User: The target is a retroviral aspartyl protease from a Dehalococcoidia bacterium, possibly just one domain of it, and the binder is an 89-residue helical miniprotein.

Target sequence: MGLFEVVVRVANPANPVFHKRTMLVDTGATHSALPASFLRELGVTPDDEREFALADREMRVYPVGELRFSVGDRERTAPVIFGDEGMFLLGATALQSLDLVPDTTNHQLIAAPTLLVGIRGNPVFE

Starting binder: LTEAERKRIALVNFFNMVDGLEDTADQVRAARRAGDRAGAERLLRKAERKYAEAKRKYKEAVKEVPSAKREVDGYLREMKAILDKVRAE

In silico complex, binder last:
Amino acid sequence: MGLFEVVVRVANPANPVFHKRTMLVDTGATHSALPASFLRELGVTPDDEREFALADREMRVYPVGELRFSVGDRERTAPVIFGDEGMFLLGATALQSLDLVPDTTNHQLIAAPTLLVGIRGNPVFE
Amino acid sequence: LTEAERKRIALVNFFNMVDGLEDTADQVRAARRAGDRAGAERLLRKAERKYAEAKRKYKEAVKEVPSAKREVDGYLREMKAILDKVRAE
Repeated sequence: MGLFEVVVRVANPANPVFHKRTMLVDTGATHSALPASFLRELGVTPDDEREFALADREMRVYPVGELRFSVGDRERTAPVIFGDEGMFLLGATALQSLDLVPDTTNHQLIAAPTLLVGIRGNPVFE
Repeated sequence: LTEAERKRIALVNFFNMVDGLEDTADQVRAARRAGDRAGAERLLRKAERKYAEAKRKYKEAVKEVPSAKREVDGYLREMKAILDKVRAE
């Protein structure tokens, strides 16, 4: 429903030369995914493997590594799946690390609301 | 997926093919500046392969998502221009 694209800059955390890619913001995806070939060109090395359910409910095992993401003036390292060719998905872990949330109505990323520690005017179950 | 969603995905793929080809063209330029003639030639062949793959993907995209043809035509022309420019330098 709220599928939209955003320009992101990405780099190998160990060698931070940034490259621009257009990624689809996918609120249903926990992890970001980029083509394995591209990540290998950047020199990103997988350090884990994870099993993922695809849209057709097929299960596949994908290598996982760490990638530096930059959006605007925000920059953080987050997990990335070594995905199939044509996969350019910006997932929840990267968005949360950047303190961004998708605004699916206006098709943009906005700053996550900042919550102070504690409860304001609400229940006593702390 | 809807037709609009398939179109969006196809356009994102081609956006990224343009950027990927530009990255490789920049690598050719860097290799030439460094005097690495063998590396520059290897990278130029890689750029040529990326363009050839984009042409194959173009045939698939136009078949699967006809509504994207106009935009994808433009991206393919842009990739050709990038390749022609780096060859001529």

Where do they meet?

Advisor: The binder's first helix lies across target strands carrying E5, H19, R21, T22 and L24, and reaches the loop residues L3, G86 and F88. Its second helix meets E41 on a target helix. Every structure and binding outcome discussed here is computed, not measured. Each variant is compared with the template, meaning the best design so far, which at first is the starting binder.

User: Binder D23 hydrogen-bonds to target H19, rests against it, and forms a salt bridge with target R21. Evaluate the effect of D23N on affinity.

Advisor: Predicted affinity falls sharply. The variant has no reliable docked arrangement, so its contacts cannot be read. Asparagine keeps aspartate's size but drops its charge, which suggests that the pairing with R21 matters. The template stays.

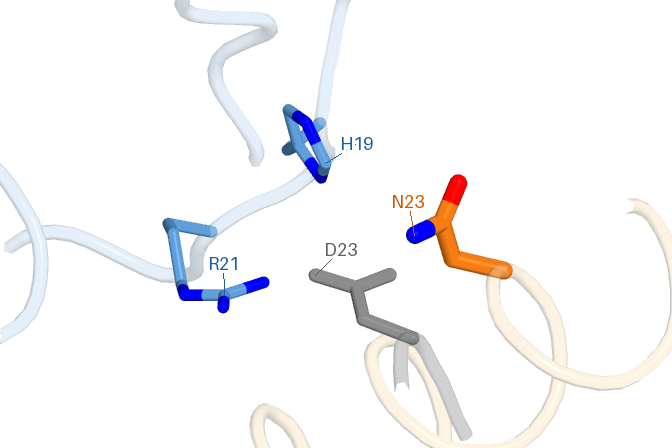
D23N beside target H19 and R21, with the old side chain gray, the new one orange and target residues blue. The close-ups each come from a single predicted structure, whose polar contacts are dashed; the description keeps to bonds found in a majority of the models.

User: S67, in the binder's third helix, has no stable contact with the target. Does S67D bind more tightly or more loosely?

Advisor: Neither; it is predicted to bind about as well. The aspartate also stays clear of the target. Binder F15 loses touch with target T22, at no apparent cost.

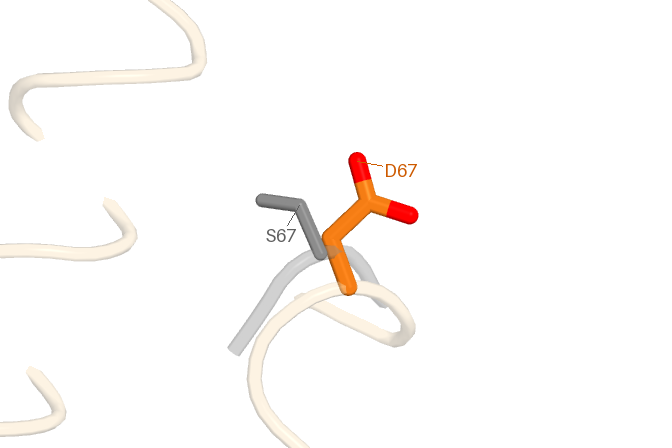
S67D, with no target residue near enough to draw.

User: E64, in the binder's second helix, is also off the interface. Describe how E64A binds.

Advisor: It is expected to bind much as the template does. Alanine makes no contact either, and the lost charge probably has no partner to miss it.

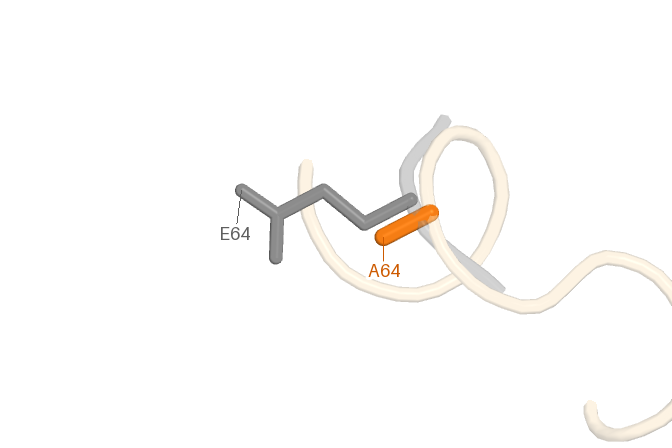
E64A, with no target residue within drawing range.

User: Binder K85, in the third helix, has no lasting target contact. What does K85E do to affinity?

Advisor: There is no discernible predicted effect. The reversed charge stays off the target. A salt bridge appears between binder D19 and target K20, but brings no evident benefit.

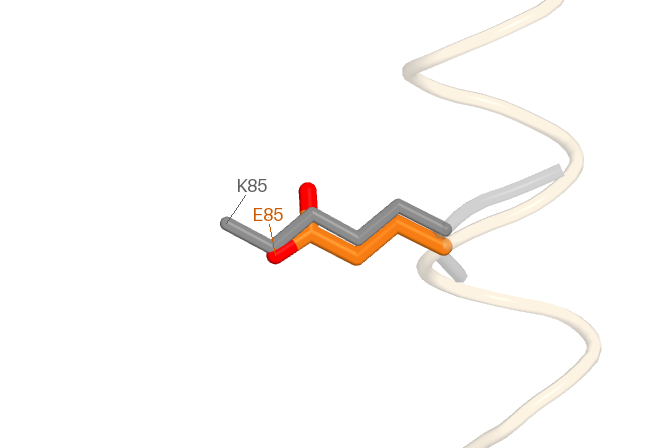
K85E, with no target residue close enough to show.

User: G20, in the binder's first helix, only grazes target R21. Is G20S tighter or looser?

Advisor: Neither, in the predictions. Serine brushes R21 just as lightly, while binder N13 loses contact with target G86. There seems to be room for a small side chain. The starting binder remains the template.

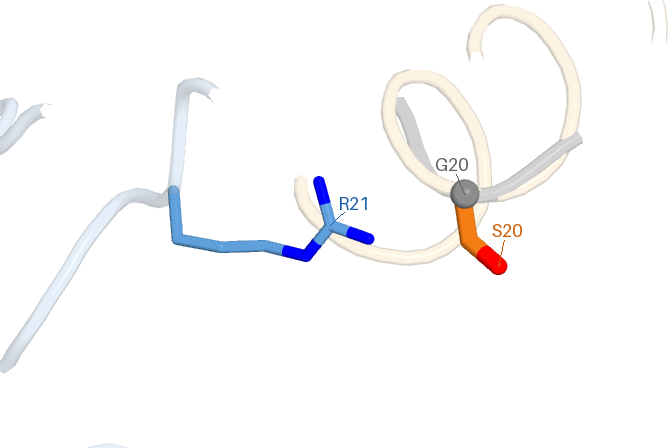
G20S next to target R21.

User: F15, in the binder's first helix, leans on target T22. Describe how F15K compares with the template.

Advisor: It is predicted to bind more tightly. Lysine keeps the T22 contact and forms a salt bridge with target E5, while binder R8 gives up its own bridge to that residue. Binder D19 also pairs with target K20. A long, positive side chain probably suits this polar spot beside a glutamate better than an aromatic ring does. F15K is carried forward into the template.

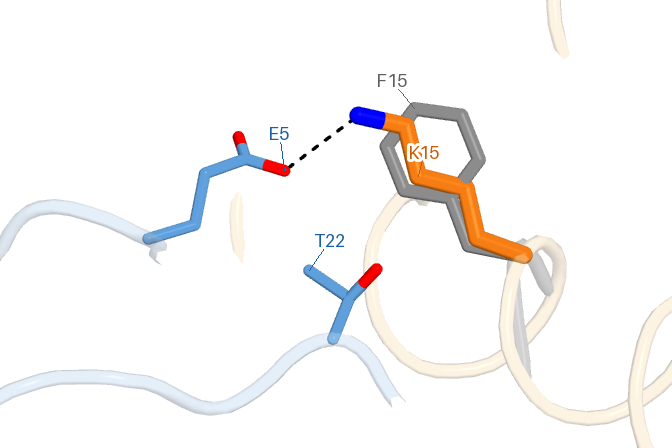
F15K with target E5 and T22.

User: In this template, binder G20 still just skims target R21. Evaluate G20S on that background.

Advisor: Computed affinity is essentially unchanged. Serine again touches R21 only faintly, and its hydroxyl appears to add nothing useful.

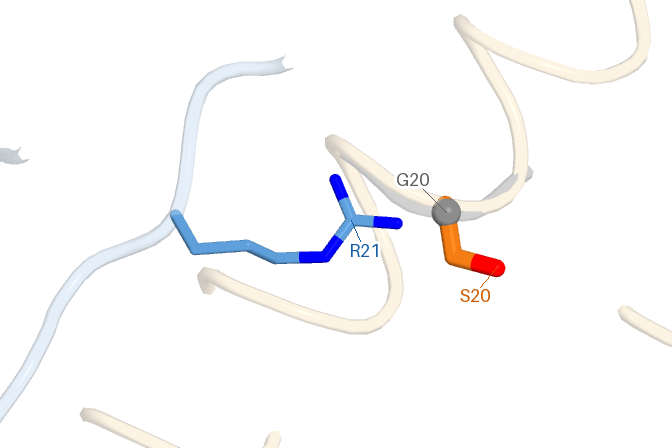
G20S and neighboring target R21.

User: Binder I9, in the first helix, makes marginal contact with target L24. Does I9L tighten or loosen binding?

Advisor: Neither; modelled binding is about the same. Leucine settles more fully against L24, but exchanging one hydrophobic side chain for another of equal size apparently adds too little to matter. I9 stays.

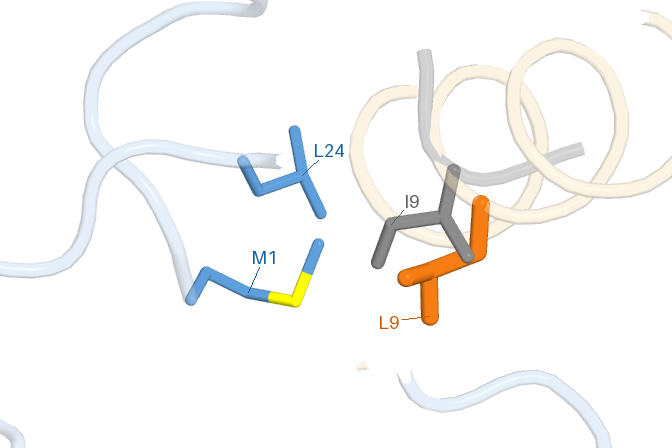
I9L near target M1 and L24.

User: Describe how G20L binds, with leucine replacing the binder glycine that grazes target R21.

Advisor: It is predicted to bind far more weakly, and no trustworthy pose emerges. With no contacts to inspect, the cause is uncertain. A bulky, nonpolar side chain may fit poorly near the charged target residues R21 and E41, where serine is accepted. The template keeps glycine.

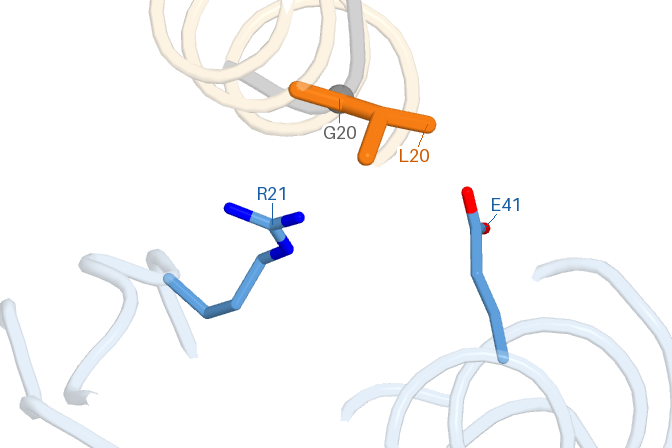
G20L with target R21 and E41.

User: Binder N13, in the first helix, sits against target G86. What is the effect of N13E?

Advisor: No clear change in affinity is predicted. Glutamate rests on the same loop glycine and finds no charged partner, so this contact seems to accept either polar side chain.

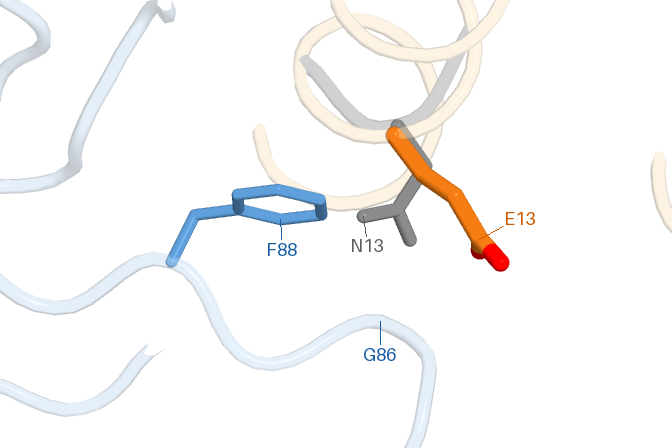
N13E beside target G86 and F88.

User: Is binding tighter or looser with G20D, at the binder glycine that lightly touches target R21?

Advisor: Neither; it is expected to bind about as well. Aspartate gains a salt bridge with R21 but also lies near the negative charge of target E41. The attraction and repulsion plausibly cancel. The template still carries F15K alone.

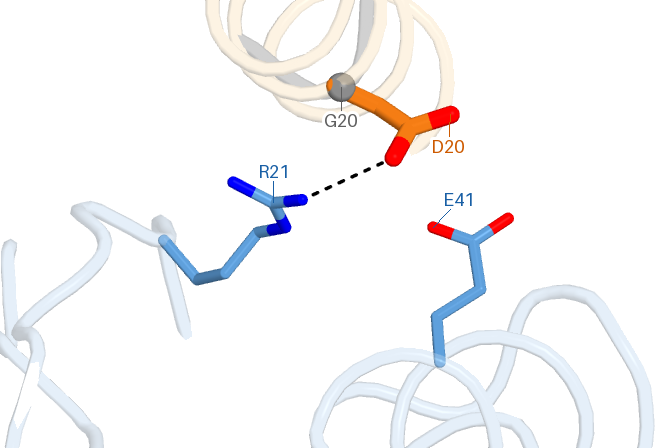
G20D with target R21 and E41.

User: Binder R8, in the first helix, hydrogen-bonds to the backbone of target L3 and lies against target L3 and L24. Describe how R8L binds.

Advisor: It is predicted to bind more tightly than the template. Leucine gives up the hydrogen bond but nestles among target L3, F4, E5 and L24. Binder E5 and I9 also come to rest on target L3, while binder K50 loses its salt bridge with target E41.

The patch around L3 and L24 is largely hydrophobic, so a compact nonpolar side chain likely fits it better than arginine, whose charge is costly to shield from water. The template now carries R8L+F15K.

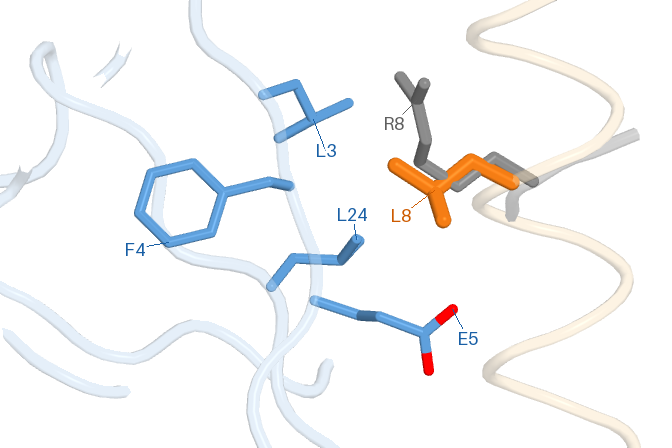
R8L among target L3, F4, E5 and L24.

User: Binder N16, in the middle of the first helix, contacts target R21, T22 and F88 and hydrogen-bonds to the T22 backbone. Evaluate N16H.

Advisor: Predicted affinity drops steeply. Histidine hydrogen-bonds to R21 and touches target R21, F38 and F88, but loses T22 entirely. Binder V12 and N13 gain contact with target F88, and binder D19 rests on target K20. Meanwhile binder I9 leaves target L3, and binder V12 leaves target E5. The ring probably cannot reproduce asparagine's bond to the strand backbone and disturbs how the helix sits. N16 stays.

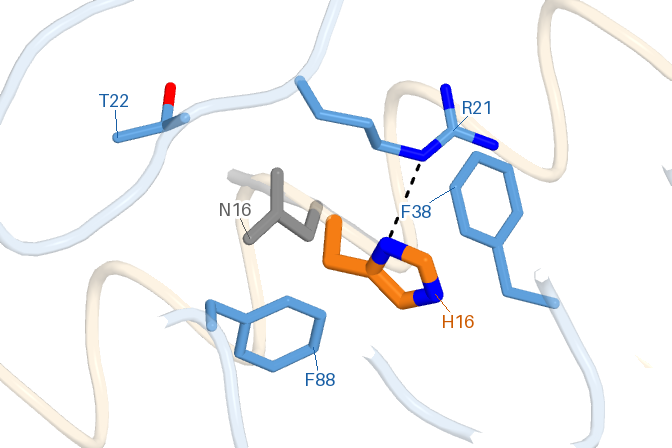
N16H with target R21, T22, F38 and F88.

User: Binder K15 forms a salt bridge with target E5 and lies on target T22. Is K15R tighter or looser?

Advisor: Neither, by prediction. Arginine only brushes T22 and makes no bridge to target E5. The contact of binder V12 with target E5 and the bridge from binder D19 to target K20 also disappear. The contacts do not explain why binding holds up, but the result suggests that lysine's advantage over phenylalanine does not depend on that particular salt bridge. The template keeps lysine.

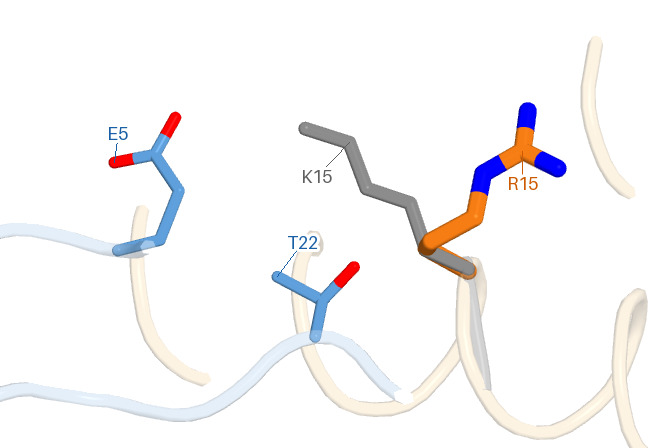
K15R near target E5 and T22.

User: Describe how N16W binds, replacing the binder asparagine that bonds to the target T22 backbone and touches target R21 and F88.

Advisor: It is expected to bind much more weakly. Tryptophan spreads across target R21, L34, P35, F38 and F88. Binder V12 and N13 also reach target F88, and binder K15 presses on target E5. As with histidine, however, position 16 loses T22 and its backbone hydrogen bond. The broader hydrophobic contact apparently cannot replace that precise polar fit, so the template is unchanged.

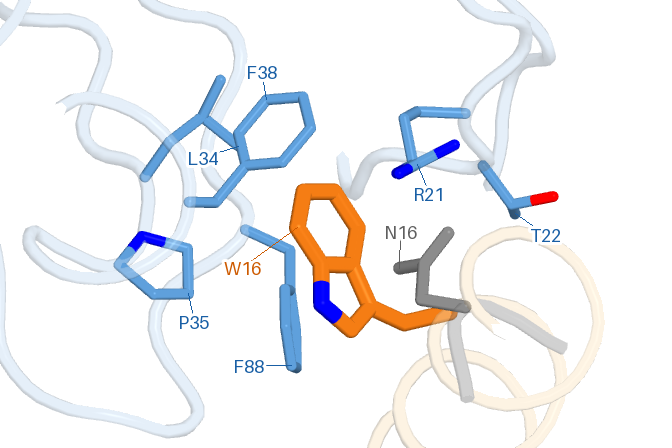
N16W with target R21, T22, L34, P35, F38 and F88.

User: Binder I82, in the third helix, makes no regular target contact. Evaluate I82V.

Advisor: There is no noticeable effect on computed affinity. Valine is likewise away from the target, and the binder seems to tolerate the slightly smaller side chain.

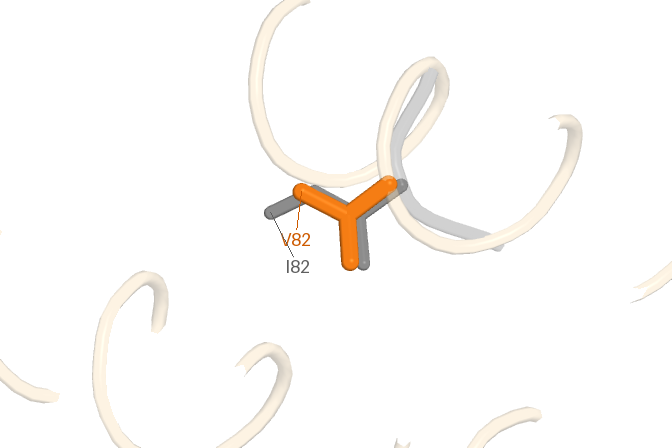
I82V, with no target residue near enough to appear.

User: Binder D23 still rests on target H19, hydrogen-bonds to it and pairs with target R21. Does D23P bind more tightly or more loosely?

Advisor: Far more loosely, according to the prediction. Proline holds no stable contact with the target, and binder V12 trades target E5 for target F88. Proline may strain the helix, but asparagine also fares badly here, so the loss of the carboxylate is the likely common cause. D23 stays.

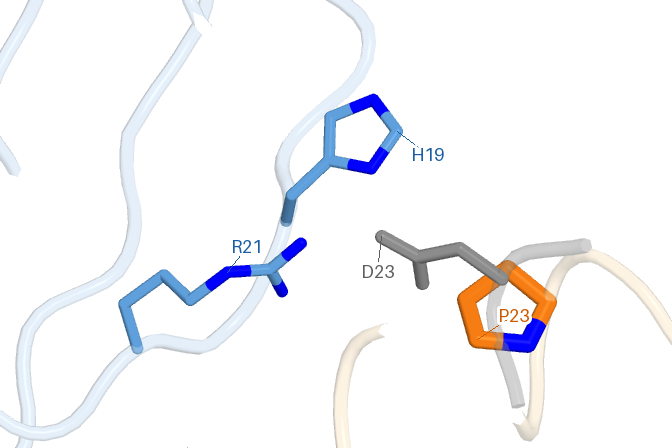
D23P beside target H19 and R21.

User: The binder's own E5, early in the first helix, lies against target M1 and L3. Describe how E5D binds.

Advisor: It is predicted to bind about as the template does. The shorter aspartate keeps L3 but no longer reaches M1, which suggests that this contact at the target's N-terminus contributes little.

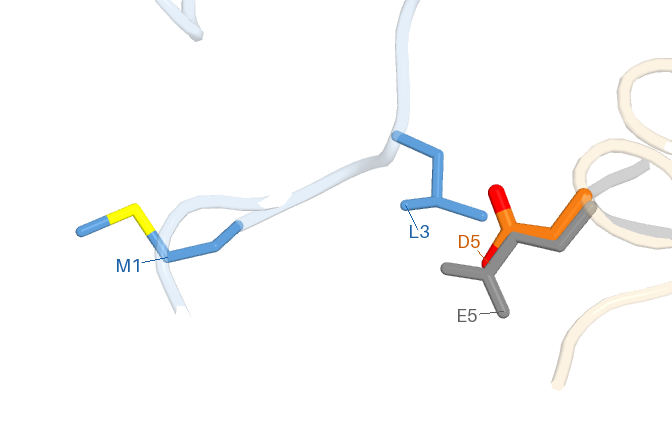
Binder E5D near target M1 and L3.

User: Binder K50, in the second helix, now only skims target E41. What does K50M do to affinity?

Advisor: Modelled affinity is about the same. Methionine makes no lasting target contact. The lysine's salt bridge is already absent in this template, so there is probably little to lose. The change is not kept.

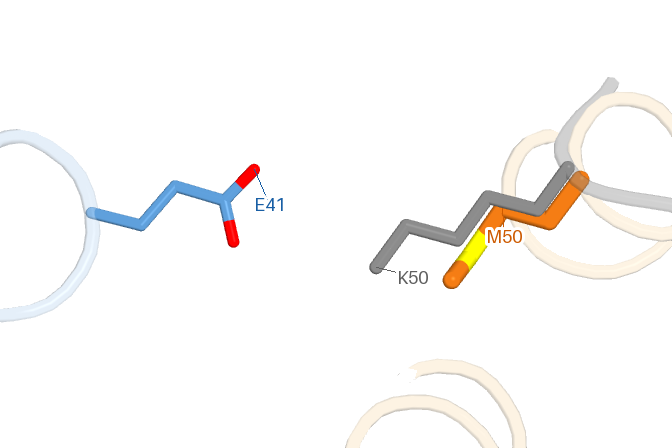
K50M near target E41.

User: Which design is best overall?

Advisor: The template carrying R8L+F15K. It has a confidently modelled interface and is predicted to bind far better than the starting binder.

Final binder: LTEAERKLIALVNFKNMVDGLEDTADQVRAARRAGDRAGAERLLRKAERKYAEAKRKYKEAVKEVPSAKREVDGYLREMKAILDKVRAE

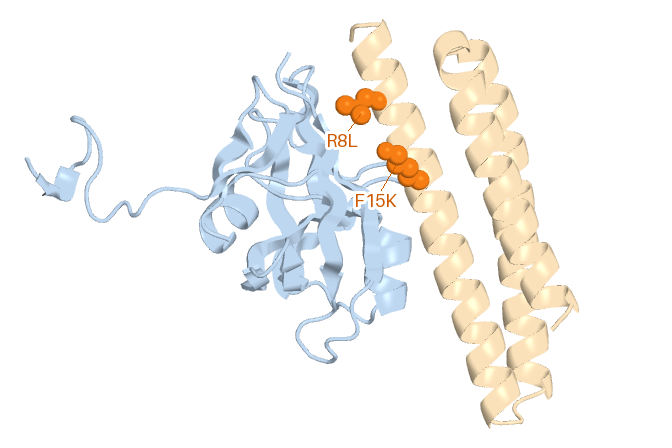
The final complex, with the target pale blue, the binder pale orange and the side chains that differ from the start as orange spheres.

User: What does this target want from a binder?

Advisor: The predictions favor a helix laid across the target's strands, hydrophobic toward one end and polar toward the other. At binder position 8 they favor leucine over arginine against target L3 and L24, with binder I9 and V12 adding nonpolar contact nearby. At position 15, near target E5 and T22, they favor lysine over phenylalanine, and arginine does about as well.

Binder N16 and D23 look the most demanding. Position 16 calls for a small amide that can hydrogen-bond to the target T22 backbone, and position 23 for a carboxylate facing target H19 and R21. Binder D19 and K46 form salt bridges with target K20 and E41, though no variant tests them directly.

The predictions argue against histidine or tryptophan at binder position 16, asparagine or proline at 23, and leucine at 20, where glycine, serine and aspartate are all tolerated. The changes tried at the interface's edge or away from it make little predicted difference.